Minibinder variants against ribosomal protein uS17c

The target was small ribosomal subunit protein uS17c from Cyanidiaceae. Its site lay mainly on beta strands, where hydrophobic side chains sat beside charged ones.

Target sequence: MKKLLGLVVSCRMQKTVIVEVKTQVKHALYGKRIMKKKRYAVHDPEKKASLGELIWIRTCRPISKTKKWIYDSSANASQSSR

Starting 63-residue minibinder: SEYREEIREKLKEQYYILRFLLIMKRDMEKDNKGGEYSEEVFEKVEQYIEQTRAYIRELEALA

Backbone model:
Amino acid sequence: MKKLLGLVVSCRMQKTVIVEVKTQVKHALYGKRIMKKKRYAVHDPEKKASLGELIWIRTCRPISKTKKWIYDSSANASQSSR
Amino acid sequence: SEYREEIREKLKEQYYILRFLLIMKRDMEKDNKGGEYSEEVFEKVEQYIEQTRAYIRELEALA
């Protein structure tokens, strides 16, 4: 089960948050790292995520027609958030 | 020793989180030409960096 770290950049949708993920691609030359930015729509039915929060997201089994990411856990904010 | 291994696993995760936050902060500052990121997001990232560093220190003391 694949898990990614992301930053919540939008919470305007019902039961869905927009999460920005950075994936690191190691360049063969010099081991230089190249960062790729991607945004995912992440299922959050319990509204646990808030704007600017750092969260873990994971792939989920197809609950609908398309493969979806789902809120997995807070990286730090759930223990200290309101 | 299994307890300490659990602590080391948490440390590895926290080091990864800290690196992610620092890269995000740098790139957000560089890329925020049109106000793509709200001030709240910047403030939260700064807070999480500080919180993550503090948590790492706590875990290192336990390891």

All structures and binding outcomes here were computed predictions, and none was measured experimentally.

Initially, Y16, I17, F20, L21 and M24 in binder helix 1 covered a surface that included target L5, L7, L54 and W56. The following loop reached target V9, E20, K37 and R39, and helix 2 lay along target L51 to L54. Below, residues belong to the binder unless marked as the target's, and the baseline is the best design up to that point.

1. D27G with Y48H gave a predicted gain and became the baseline. In helix 2, H48 kept the tyrosine's packing against target L54, lost that against target E53, and hydrogen-bonded to the target G52 backbone. This bond may have outweighed the salt bridge lost between D27 and target K22, though neither edit was tested alone.

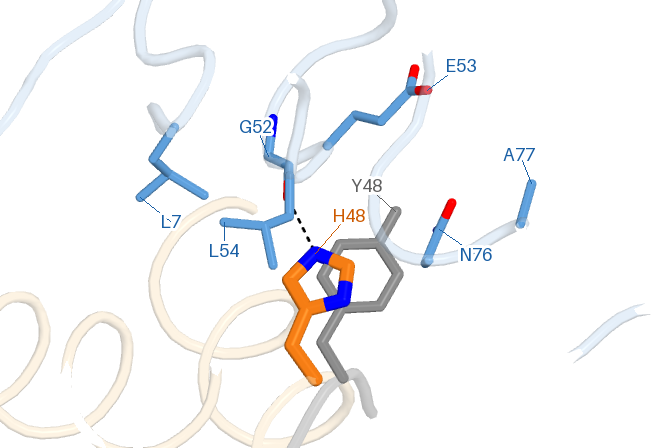
Y48H near target G52, E53 and L54, with the old side chain gray, the new one orange and target residues blue. In every panel, a dashed line is a polar contact in that particular model; the text goes by what most predictions agree on, which may be fewer bonds.

2. L21Y, Y37N and Y55W were expected to reduce affinity. In the loop, Y37 had rested against target V9 and E20 and hydrogen-bonded to target E20 and K22, whereas N37 bonded only to target R12. Y21 added a bond to the target L54 backbone and W55 made little contact, so losing the loop's aromatic ring was a plausible cause.

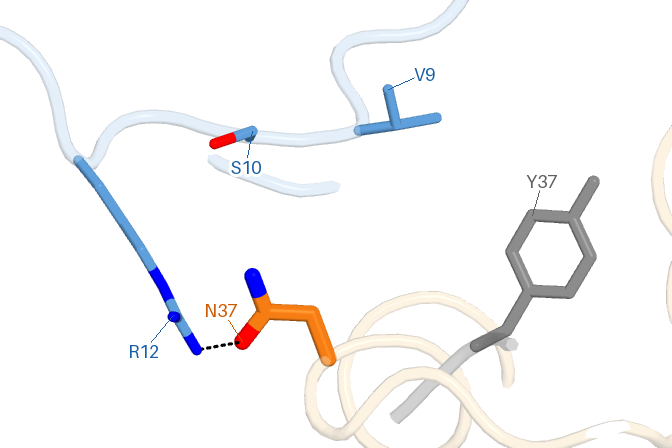
Y37N near target V9, S10 and R12, with the old binder overlaid on the new pose.

3. F20I, K44Q and Y55T produced a predicted loss. F20 had spanned target L5, G6, V21 and L54, but the smaller, branched isoleucine reached only target L5. Contacts at positions 44 and 55 were unchanged, pointing to the missing ring.

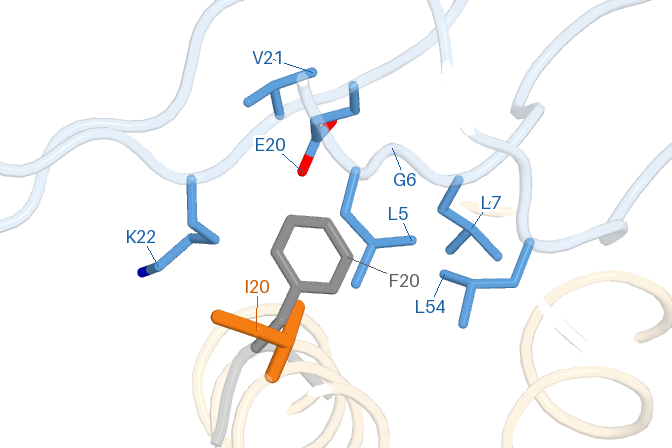
F20I beside target L5, G6, V21 and L54.

4. Q14A, V41I and K44R left predicted affinity about the same. In helix 2, I41 added packing against target V9 and R44 bonded to the target L51 backbone, while position 14 remained off the interface. The extra contacts brought no evident benefit, and the baseline stood.

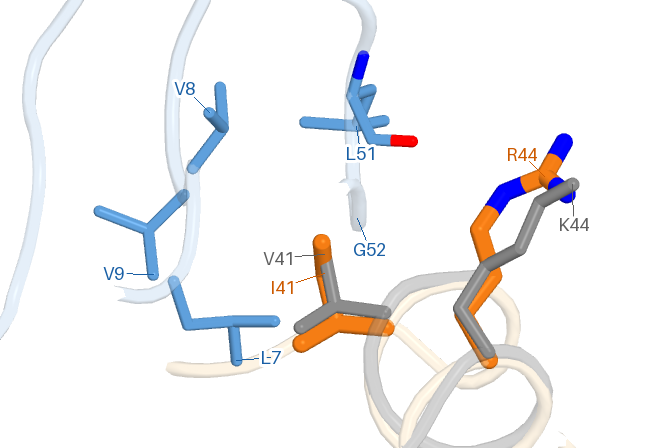
V41I and K44R near target V9, L51 and G52.

5. M28I, V45N and A63Q were expected to enhance affinity and were carried forward. Position 28 still only grazed target L7 and K22, position 45 still lay against target L7, and position 63 had no steady partner. V41 gained contact with target V9, but these small changes did not clearly explain the gain.

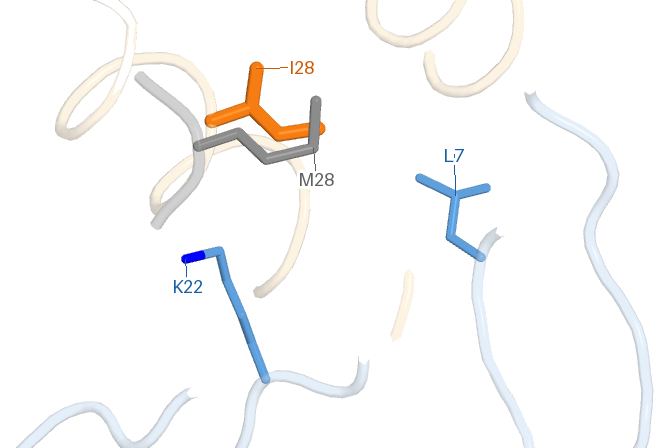
M28I beside target L7 and K22.

6. I17K, F20L and D31E caused a large predicted loss, and the binder could not be placed reliably. In the baseline, I17 and F20 had both covered target L5, and D31 had paired with target K22. A charge and a smaller side chain on the hydrophobic face of helix 1 may have disrupted packing.

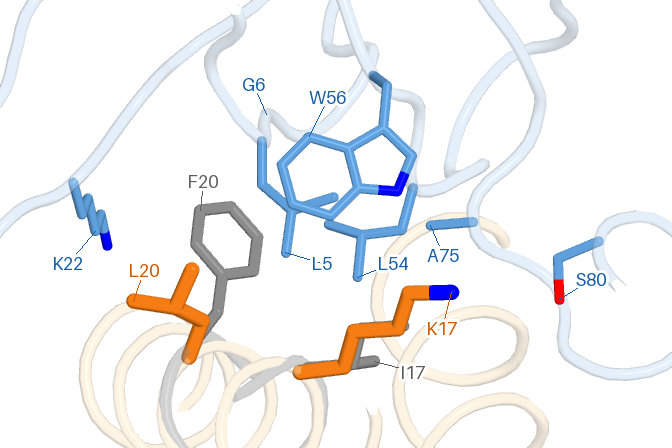
F20L and I17K with target L5, L54 and W56.

7. With R19D and Y55F, predicted binding was essentially unchanged, and neither edit was kept. R19 had only brushed target Q24, and D19 had no steady contact. F55 met target A77 as the tyrosine had, suggesting that the hydroxyl was dispensable.

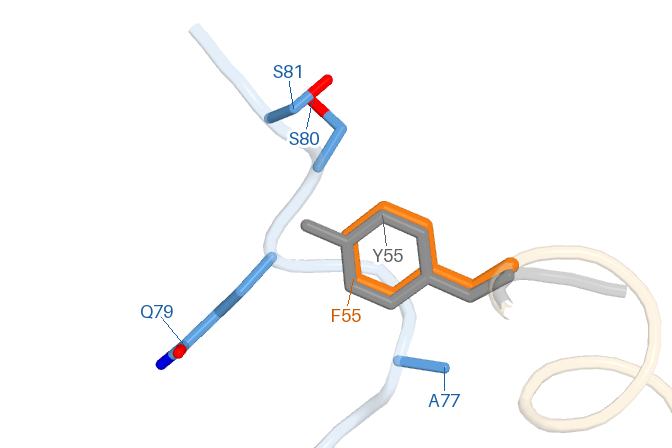
Y55F near target A77 and S80.

8. Q14E and E40Y made no clear difference to expected affinity, so the baseline remained. Previously unengaged, position 14 formed a salt bridge with target R82, and Y40 preserved the glutamate's packing against target L51. An ion pair at the target's chain end may have been too exposed to matter.

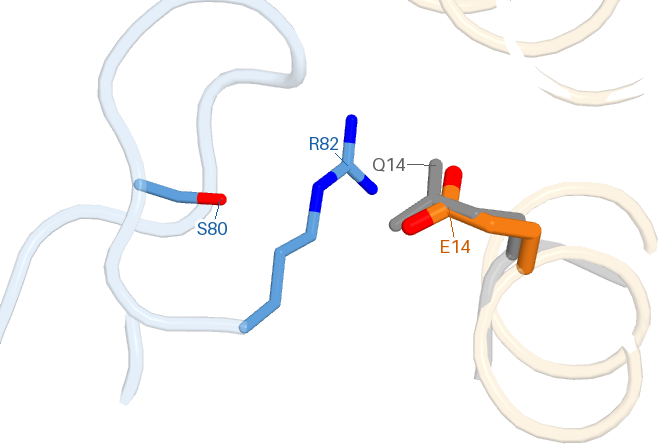
Q14E near target S80 and R82.

9. G27A with E40N was predicted to be neutral and was not retained. Alanine, like glycine, scarcely reached target K22, while the shorter N40 loosened its contact with target L51. Position 40 thus appeared tolerant of quite different side chains.

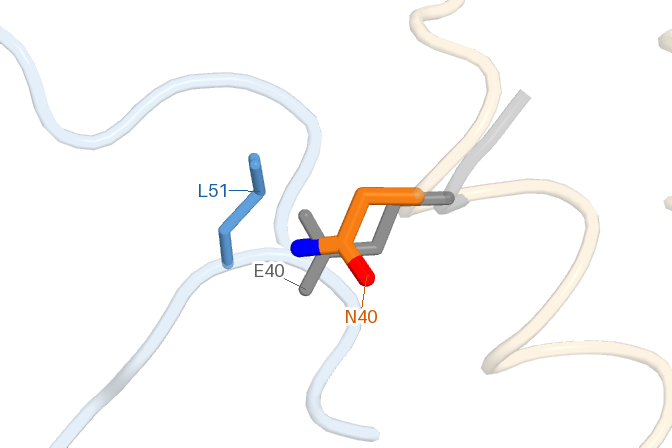
E40N beside target L51.

10. E13N, Y16L and F20Y were expected to reduce affinity sharply. N13 lost a marginal contact with target W56, and L16 gave up close packing against target L5 and W56. Y20 hydrogen-bonded to the target backbone but, of the four residues F20 had covered, packed against only target L5. Its hydroxyl may have displaced the ring from a largely nonpolar seat.

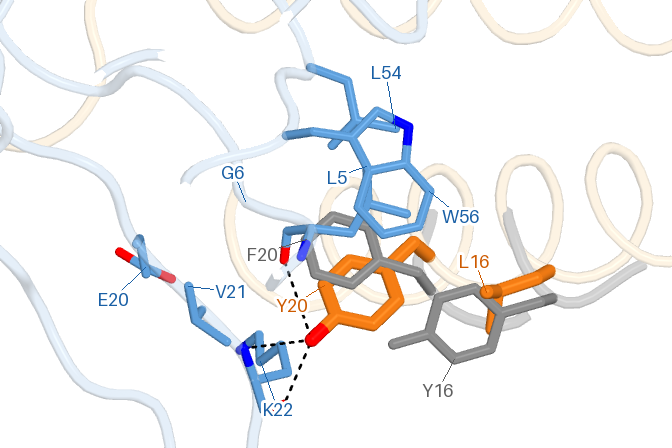
F20Y and Y16L near target L5, K22, L54 and W56.

11. Y37E and V41R led to a large predicted loss. Neither new residue contacted the target steadily, whereas Y37 had engaged target V9, E20 and K22, and V41 had covered target V9 and L51. Charges probably suited this hydrophobic patch poorly, and target E20 may have repelled E37.

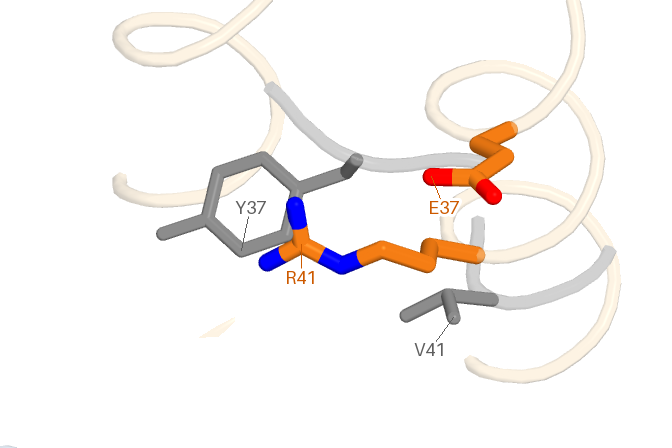
Y37E and V41R, with the old binder overlaid on the new pose and no target residue near enough to draw.

12. Y16L and G27Q held predicted affinity about level and were not adopted. L16 lost most of the tyrosine's packing against target L5 and W56, and Q27 only skimmed target K22. This suggested that Y16L alone did not account for the loss in variant 10.

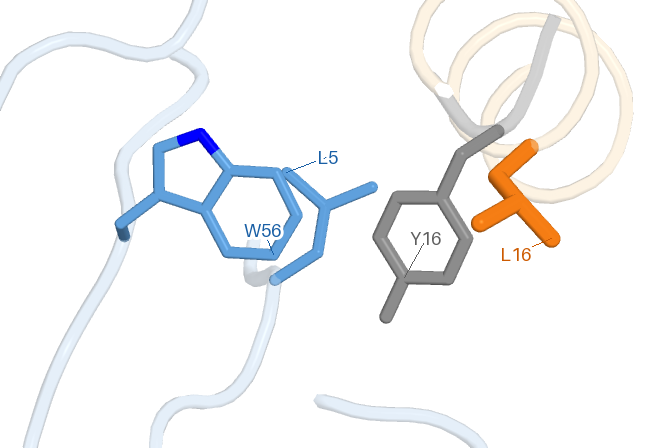
Y16L beside target L5 and W56.

13. For F20A with M24Q, the predicted loss was large. A20 retained only target L5, and Q24 kept target L7 but lost the methionine's contacts with target E20, V21 and K22. Removing hydrophobic bulk from the center of the interface was the likely cause, although the two contributions could not be separated.

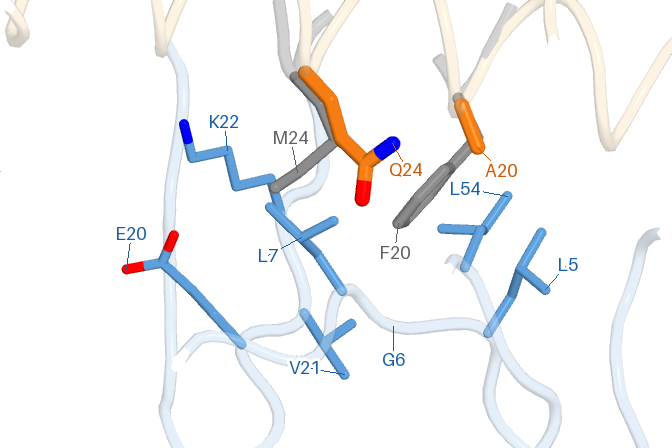
F20A and M24Q near target L5, L7, V21 and L54.

14. I28M and E36Y yielded neither a predicted gain nor a loss, leaving the baseline in place. M28 packed more closely against target L7, while Y36 exchanged salt bridges with target K37 and R39 for packing against target V9 and R39. The new packing may have offset the lost ion pairs.

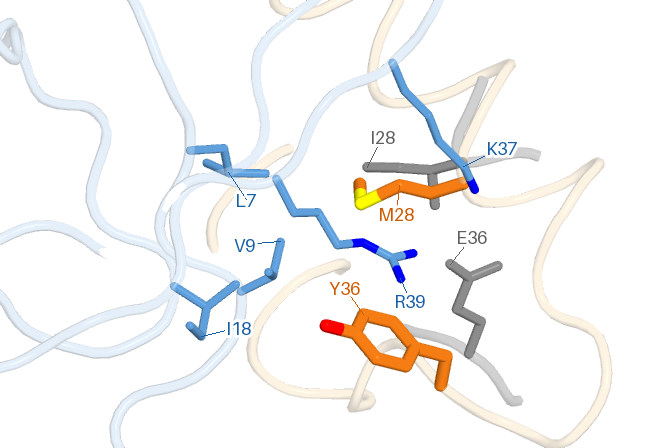
E36Y and I28M near target L7, V9, K37 and R39.

15. K12A and H48K were expected to reduce affinity. Position 12 had no steady contact before or after. K48 bonded to target N76 and the target A75 backbone, but lost the histidine's bond to target G52 and its packing against target L54. A compact ring able to both pack and hydrogen-bond seemed to fit better than a flexible lysine.

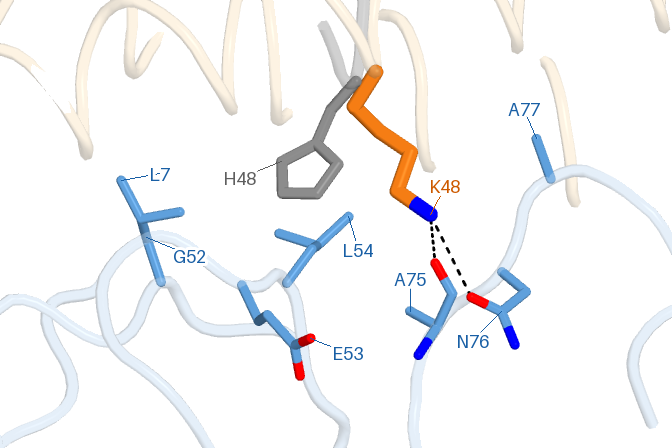
H48K near target G52, L54, A75 and N76.

16. I23M with G27D brought a predicted gain and became the baseline. In helix 1, M23 kept the isoleucine's contacts with target K22 and M35 but not target Q24. The restored D27 took over the salt bridge to target K22 from D31, despite lying near the like charge of target E20, and F20 extended onto target L7 and K22. Because removing D27 had also accompanied a gain, the aspartate could not be credited alone.

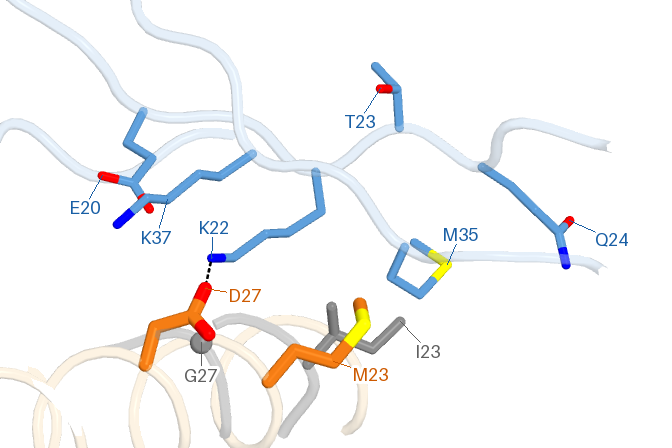
I23M and G27D near target E20, K22 and M35.

Variant 16 was the best design overall, with a large predicted gain over the start. It carried I23M, M28I, V45N, Y48H and A63Q.

Final sequence: SEYREEIREKLKEQYYILRFLLMMKRDIEKDNKGGEYSEEVFEKNEQHIEQTRAYIRELEALQ

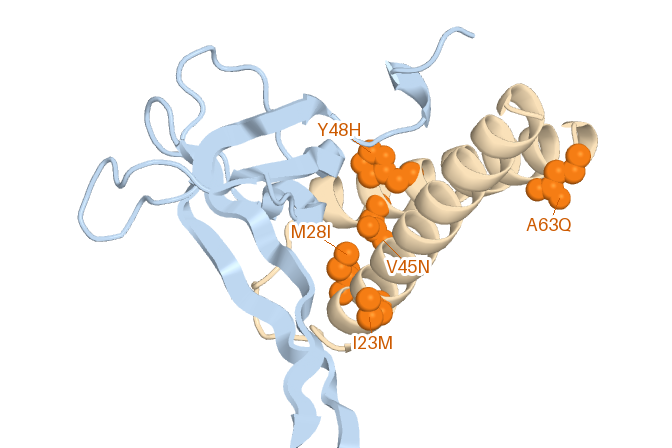
The final complex, with the target pale blue, the binder pale orange and side chains that differ from the start as orange spheres.

For this target, the predictions favored a hydrophobic face on helix 1, with phenylalanine at 20, flanked by I17 and M24, covering target L5, L7, V21 and L54. They also favored tyrosine at 37 against target V9 and E20, valine or isoleucine at 41 against target V9 and L51, and histidine at 48 to engage target G52 and L54. M23 and D27 were favored as a pair around target K22, while positions 14, 16, 36 and 40 tolerated the replacements in the neutral variants.

The predictions argued against shrinking or hydroxylating F20, replacing the rings at 37 or 48 with polar chains, and placing charged or polar residues at 17, 24 or 41, although each inference rested on combined edits. Extra contacts at the rim did not reliably enhance predicted affinity, and new hydrogen bonds did not appear to compensate for lost central packing.